# Designing a minibinder for a Segatella buccae HxlR-type protein

The target is an HTH hxlR-type domain-containing protein from Segatella buccae, possibly a single domain of it. Its binding site is built from helices and adjoining loops, and combines hydrophobic side chains, charged residues and exposed backbone.

Target sequence: MVTAPNLSKCPIRNVLSRICRPDTLWVLHLLEAHGEATLHDFGKWMEGVSYEDMENAVRSLAEDRIIGLDTRGKYSLTDTGRSFLPPMRALEKWCEKQIEE

Starting minibinder: PTTVERFLALLDSTGLSDREKRRFRLSFAAMVALTRHFSKQLGGPVPEQDVRDAFFDNVAEYGLSESTKEIFFSYFLEIVGSDELFEELLSHL

This is the structural model for those sequences.
Amino acid sequence: MVTAPNLSKCPIRNVLSRICRPDTLWVLHLLEAHGEATLHDFGKWMEGVSYEDMENAVRSLAEDRIIGLDTRGKYSLTDTGRSFLPPMRALEKWCEKQIEE
Amino acid sequence: PTTVERFLALLDSTGLSDREKRRFRLSFAAMVALTRHFSKQLGGPVPEQDVRDAFFDNVAEYGLSESTKEIFFSYFLEIVGSDELFEELLSHL
Repeated sequence: MVTAPNLSKCPIRNVLSRICRPDTLWVLHLLEAHGEATLHDFGKWMEGVSYEDMENAVRSLAEDRIIGLDTRGKYSLTDTGRSFLPPMRALEKWCEKQIEE
Repeated sequence: PTTVERFLALLDSTGLSDREKRRFRLSFAAMVALTRHFSKQLGGPVPEQDVRDAFFDNVAEYGLSESTKEIFFSYFLEIVGSDELFEELLSHL
């Protein structure tokens, strides 16, 4: 069961500042598409993005609890992260086009 | 010209590379989409200072002048407030 985040508990400024970056949006898109991923998976999929930039994007999302890390080393969307997917789906084309460019 | 057309013209006038311009458009559209999403959840506008701080933090990496960033922010606020302008922005992605 997925619920929308309660904005009184969500640091809106941090979400806007941190998740609206191209590398971060790409990580969210990949987790929606694949369900879960390791850092190795992201490194393989996010061609043209340095490992440092990819790792920074993943860490930023994890610090805000938009994604979570399990004991197997796999990242997945939290309920909070899933709540942002509807407004982000309008931008899916852009995330995919970054790969082509 | 619409606010979206002015946004695109201003972006085109910057010295940013084609890659930087595409990334800027994506970040800008994402911030509009999420700000609109949060406004719906609040039943009213997100506090402008919070939106402003996030916007300026997000666009800081592009090396734009403060006056240019202020103009982009004014366009951002107009687009956030209009379903029609938001749909127009998305058509340019």

All structures and binding effects here are a prediction model's informed guesses, and none has been measured.

Each variant is made from the incumbent, the best design so far, and compared with it. Mutations always refer to the binder, and they carry forward only when a variant becomes the new incumbent.

## The middle of binder helix 2

What does A30V/V46F do to binding? Binder A30, in helix 2, rests against target C20, L25 and M88, while binder loop residue V46 only grazes target I12.

Predicted binding is greatly reduced, and the model cannot place the binder reliably. Valine may crowd a tight spot, but the phenylalanine could also be responsible.

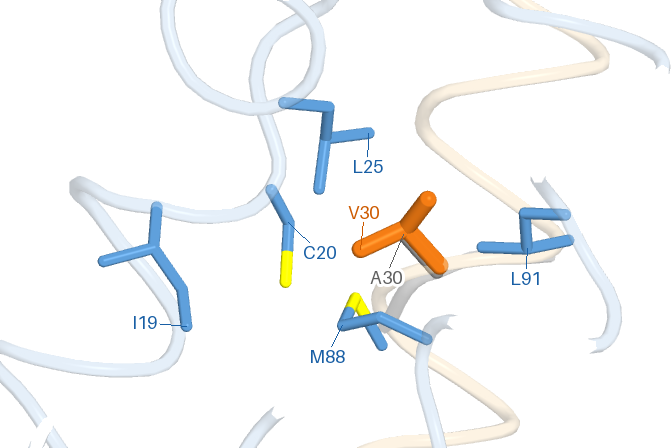
A30V is overlaid on the earlier design's pose near target C20, L25 and M88, with the old side chain gray, the new one orange and target residues blue. Throughout, dashed lines are the polar contacts of just the one model drawn; the text counts only contacts that most of the models share.

Would L34R/D50G outcompete the incumbent? Binder L34 lies among target L16, I19, C20, F84, P87 and M88, and binder D50, in helix 3, brushes target R13.

No, it is predicted to lose heavily, with no dependable bound arrangement. Burying arginine's charge in a hydrophobic pocket is the likely cost, although glycine may also destabilize helix 3.

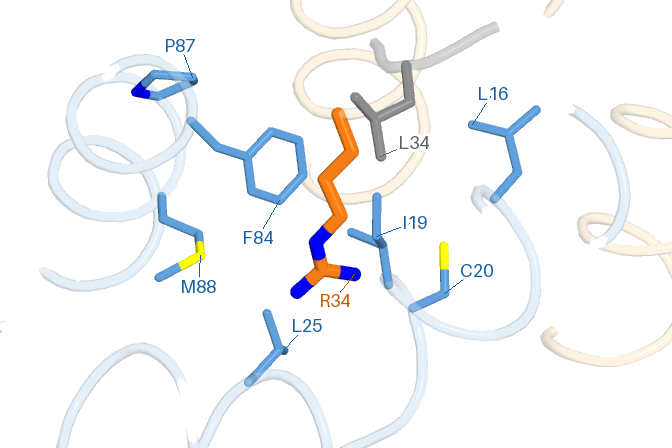
L34R is shown among target L16, I19, C20, F84, P87 and M88.

Is L34I, which replaces the same pocket leucine with its isomer, good or bad news for binding?

Good news: predicted binding rises, and this variant becomes the incumbent. I34 keeps target L16, C20, P87 and M88, gains V15, and gives up I19 and F84. Binder M31 and V51 now reach target L16 as binder F38 leaves it, and binder N58 trades a backbone hydrogen bond with target S17 for one with R21. The benefit may come from this wider resettling of the interface.

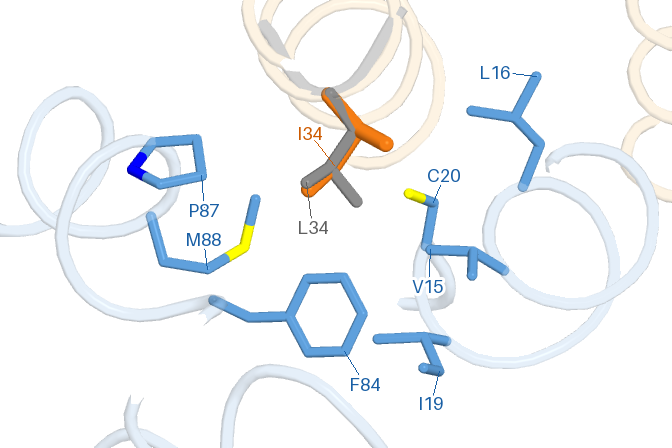
L34I is shown with target V15, L16, I19, C20, F84, P87 and M88.

Which way does binding move with F38Y? In the incumbent, binder F38, one turn further along helix 2, touches only target I12.

Upward, the model predicts, so F38Y joins L34I in the incumbent. Y38 lies against target L7, P11, I12, V15 and F84 and hydrogen-bonds to the backbone of target C10. Binder T35 and V46 also settle onto target I12. Tyrosine plausibly suits this spot by offering a ring to the hydrophobic side chains and a hydroxyl to the loop backbone.

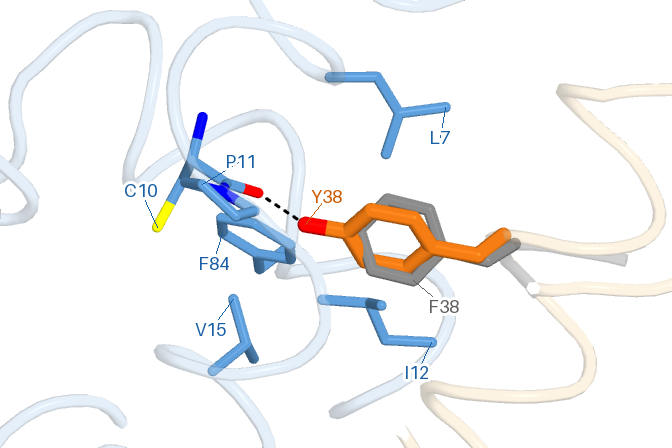
F38Y is shown with target L7, C10, P11, I12, V15 and F84.

## The charged edge of helix 2

Does R23A strengthen binding? Binder R23 leans on target P22 and forms a salt bridge with target D23.

No, predicted binding gets far weaker, and the binder's placement becomes uncertain. Alanine has neither arginine's reach nor its charge, so it presumably forfeits both interactions.

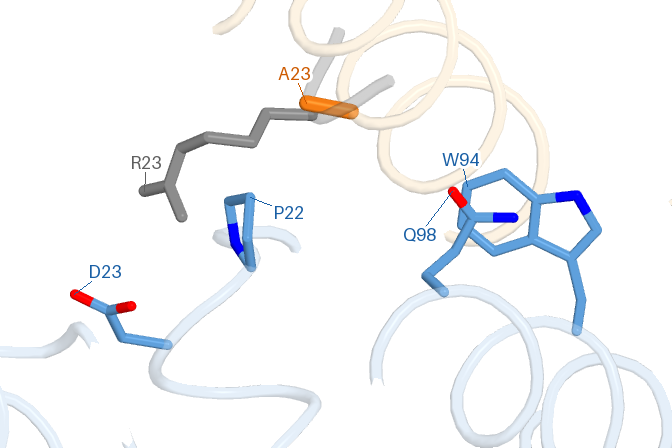
R23A is shown near target P22, D23, W94 and Q98.

What is the consequence of R23Q, which puts glutamine where that arginine meets target P22 and D23?

Modelled binding is sharply reduced, again without a trustworthy complex. A fairly long, polar side chain is evidently no substitute, which suggests that the positive charge, or arginine's full length, matters here.

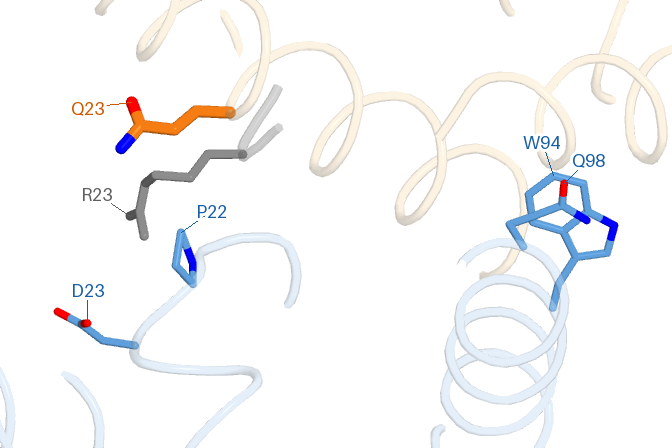
R23Q is shown near target P22, D23, W94 and Q98.

## The pocket around binder position 34

Would S13G/I34F outcompete the incumbent? Binder S13, in helix 1, has no lasting contact with the target, while I34 touches target V15, L16, C20, P87 and M88.

Yes, it is predicted to, and the incumbent now carries S13G, F34 and Y38. G13 likewise makes no consistent contact. F34 exchanges target L16 for F84 and keeps the other partners. A larger ring beside an aromatic neighbor may fill the pocket better, though this variant cannot separate the effects of its mutations.

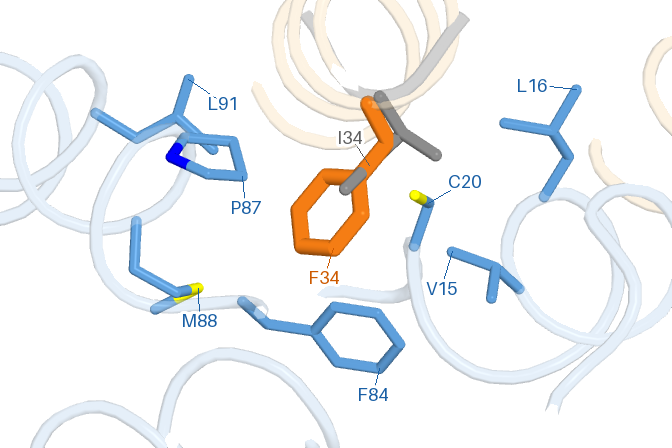
I34F is shown with target V15, L16, C20, F84, P87 and M88.

Is F34L good or bad news for binding? It restores the starting leucine where phenylalanine meets target V15, C20, F84, P87 and M88.

Bad news: predicted binding suffers badly, and no convincing complex forms. This supports a role for the ring in the incumbent. Leucine does occupy this pocket in the starting design, so its fit probably depends on the rest of the binder.

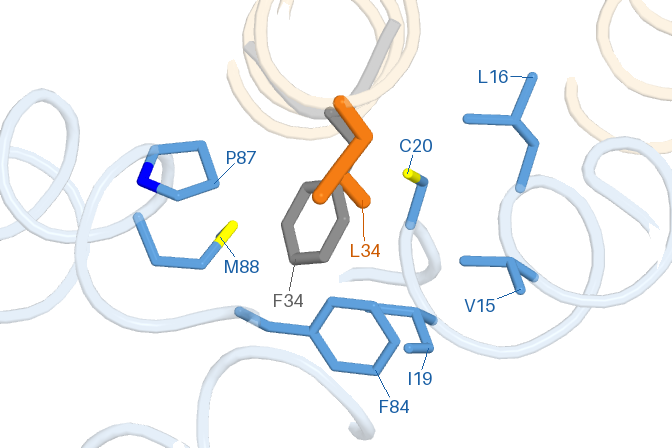
F34L is shown with target V15, C20, F84, P87 and M88.

## Helix 3 and its neighbors on helix 2

Which way does binding move with D53E? Binder D53, in helix 3, has no persistent target contact in the incumbent.

Nowhere much: predicted binding stays about flat, and the incumbent keeps D53. The longer glutamate reaches target R13, resting against it and forming a salt bridge. That pair may add little because water competes for surface charges, or because binder D50 already pairs with the same arginine.

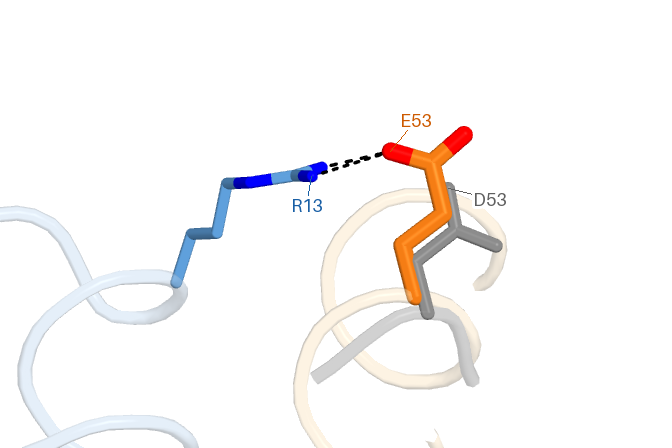
D53E is shown beside target R13.

Does A54M strengthen binding? Binder A54 nestles against target R13, L16 and S17.

No, binding is expected to be far weaker, and the model finds no reliable docking. Helix 3 probably approaches the target too closely here to accommodate methionine.

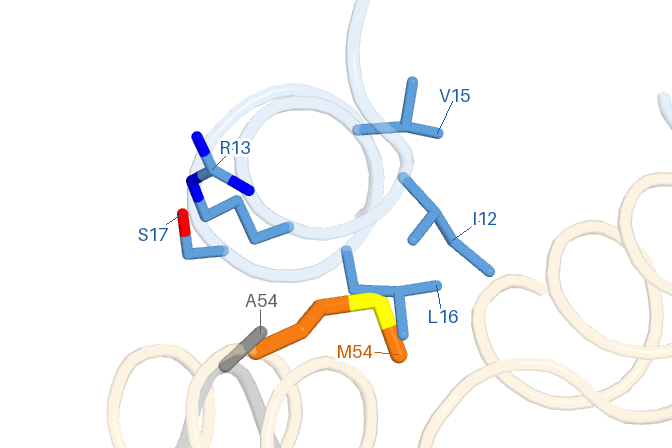
A54M is overlaid on the earlier design's pose near target R13, L16 and S17.

What does Y38A do to binding? Back on helix 2, binder Y38 covers target L7, P11, I12, V15 and F84 and bonds to the backbone of target C10.

Predicted binding is reduced. A38 only skims target L7 and I12, binder A30 loses target L25, and binder H37 loses its hydrogen bond to the backbone of target S83. The large ring seems both to supply packing and to steady the surrounding helix.

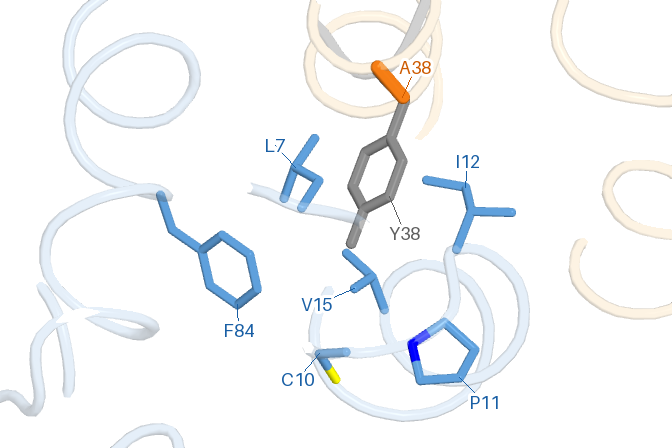
Y38A is shown with target L7, C10, P11, I12, V15 and F84.

Would N58Y outcompete the incumbent? Binder N58, in helix 3, hydrogen-bonds to the backbone of target L16 and C20.

No, the model has it losing by a wide margin. Y58 lies against target R21 but makes neither bond. Binder D57 also loses its backbone hydrogen bond with target R21, and binder Y38 loses target P11. Added bulk apparently cannot replace a small amide matched to the target's backbone.

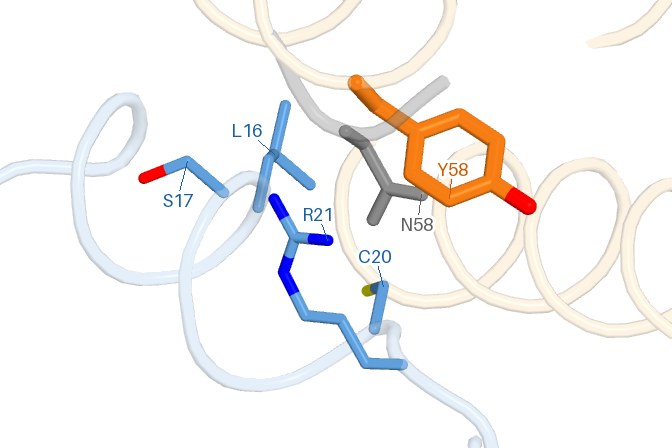
N58Y is shown with target L16, S17, C20 and R21.

Is A30T good or bad news for binding? In the incumbent, the methyl group of binder A30 sits against target C20 and L25.

Bad news: computed binding falls steeply, with no well-defined placement. Threonine branches close to the backbone and adds a hydroxyl, and this snug, nonpolar spot may have room for neither.

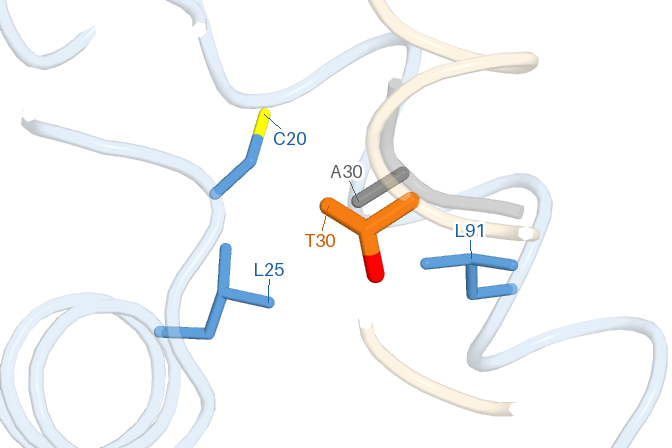
A30T is shown with target C20, L25 and L91.

## Around the target's C20 loop

Which way does binding move with L26S/F34I? Binder L26, in helix 2, touches target P22, L25 and W94, and F34 meets target V15, C20, F84, P87 and M88.

Far downward in the prediction, leaving the bound structure uncertain. Serine probably gives up leucine's hydrophobic packing, but the ring at position 34 disappears too, so neither mutation can take the blame alone.

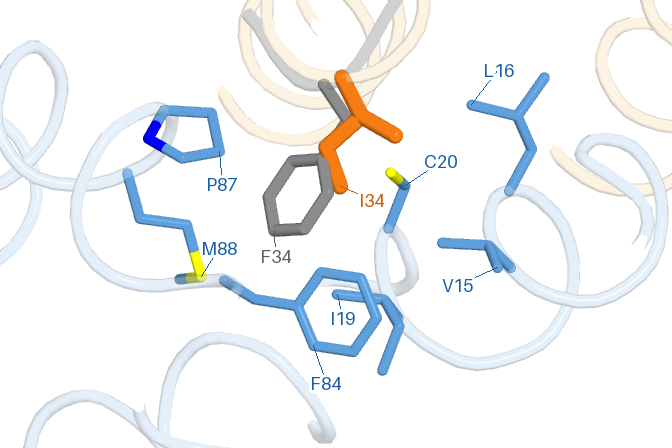
F34I is shown with target V15, C20, F84, P87 and M88.

Does N58K strengthen binding? It replaces the asparagine that bonds to the backbone of target L16 and C20.

No, predicted binding is much weaker. K58 still finds the target backbone, at S17 and C20, but brings a positive charge close to target R21. Binder F34 gains target I19, while binder A54 loses target S17 and binder D57 loses its backbone bond with target R21. Repulsion may contribute, but since neutral tyrosine also fares poorly, asparagine's size and geometry probably matter as well.

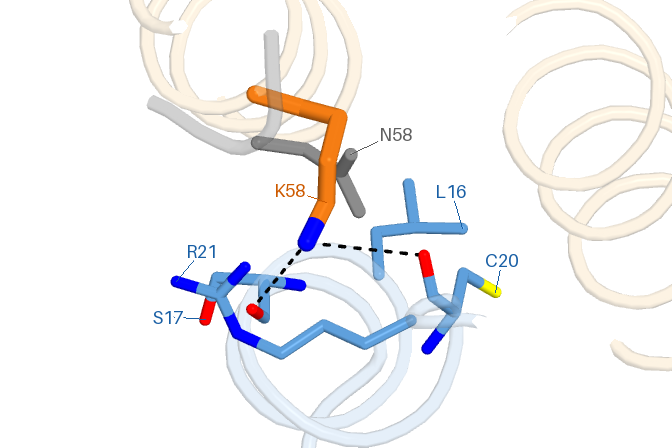
N58K is shown with target L16, S17, C20 and R21.

What is the consequence of A30I, which puts isoleucine where alanine meets target C20 and L25?

Expected binding is greatly reduced, and the model cannot settle on a complex. Nonpolar isoleucine fares as threonine does, which points to size or branching more than polarity. Both residues also favor helices less than alanine does.

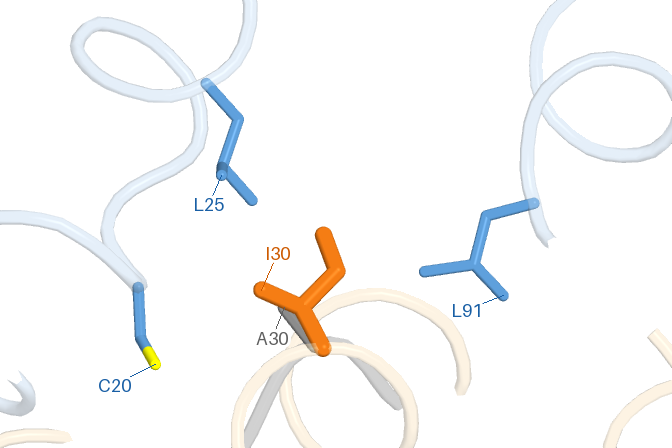
A30I is shown with target C20, L25 and L91.

Would A30V/F34W outcompete the incumbent? Binder A30 touches target C20 and L25, and F34, a turn away, touches target V15, C20, F84, P87 and M88.

No, it is predicted to fall far behind, with no credible docking. Enlarging both residues may overfill the interface. Every other variant that alters A30 also fares badly, so this result says little about tryptophan by itself.

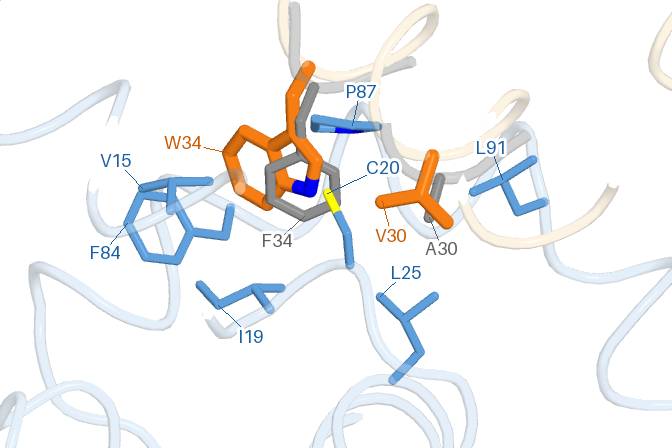
A30V/F34W is shown with target V15, C20, L25, F84 and P87.

## Toward the end of helix 2

Is H37F/Y38F good or bad news for binding? Binder H37 rests on target P86 and P87 and bonds to the backbone of target S83. Binder Y38 covers target L7, P11, I12, V15 and F84 and bonds to the backbone of target C10.

The news is neutral: predicted binding is about the same, and the incumbent stays. F37 keeps both prolines, and F38 touches target L7, I12, V15, L16 and F84. Both hydrogen bonds vanish, and binder M31 and V51 lose target L16. Ring packing may be enough here, or one mutation may offset the other.

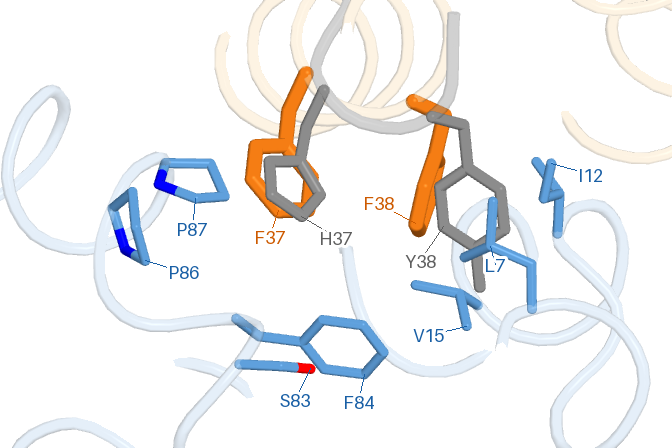
H37F/Y38F is shown with target L7, I12, V15, S83, F84, P86 and P87.

## The whole interface

The best design carries S13G/L34F/F38Y relative to the start and is predicted to bind far better.

Its sequence: PTTVERFLALLDGTGLSDREKRRFRLSFAAMVAFTRHYSKQLGGPVPEQDVRDAFFDNVAEYGLSESTKEIFFSYFLEIVGSDELFEELLSHL

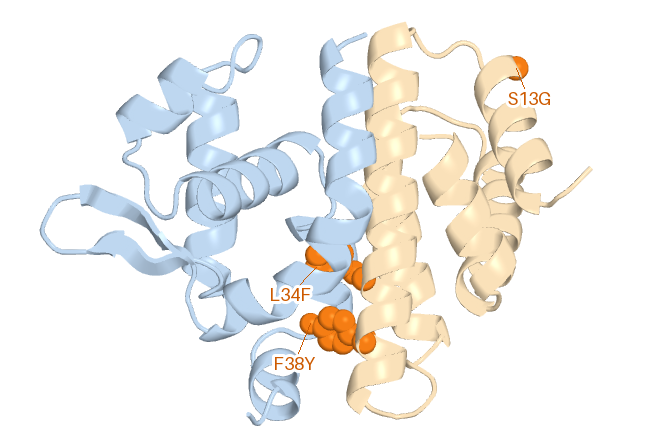
The whole final complex shows the target in pale blue and the binder in pale orange, with side chains that differ from the start as orange spheres.

The predictions favor a binder whose helix 2 presents a hydrophobic face of carefully matched sizes. They prefer phenylalanine at binder position 34, beside target F84, P87 and M88, and an aromatic ring at 38, over target L7, I12 and V15. Tyrosine beats phenylalanine there as a single mutation, although phenylalanines at both 37 and 38 do about as well. Binder L26 extends the face to target W94, but its contribution, like that of G13, is not isolated.

Around this core, the predictions favor arginine at binder position 23, opposite target D23, and asparagine at 58, against the target backbone near C20. An extra salt bridge to target R13 brings no clear predicted gain. Alanine is preferred at binder positions 30 and 54, where space appears tight. The changes they disfavor are enlarging those alanines, neutralizing position 23, putting a bulky or positive residue at 58, stripping the rings from 34 or 38, and probably burying a charge in the pocket at 34.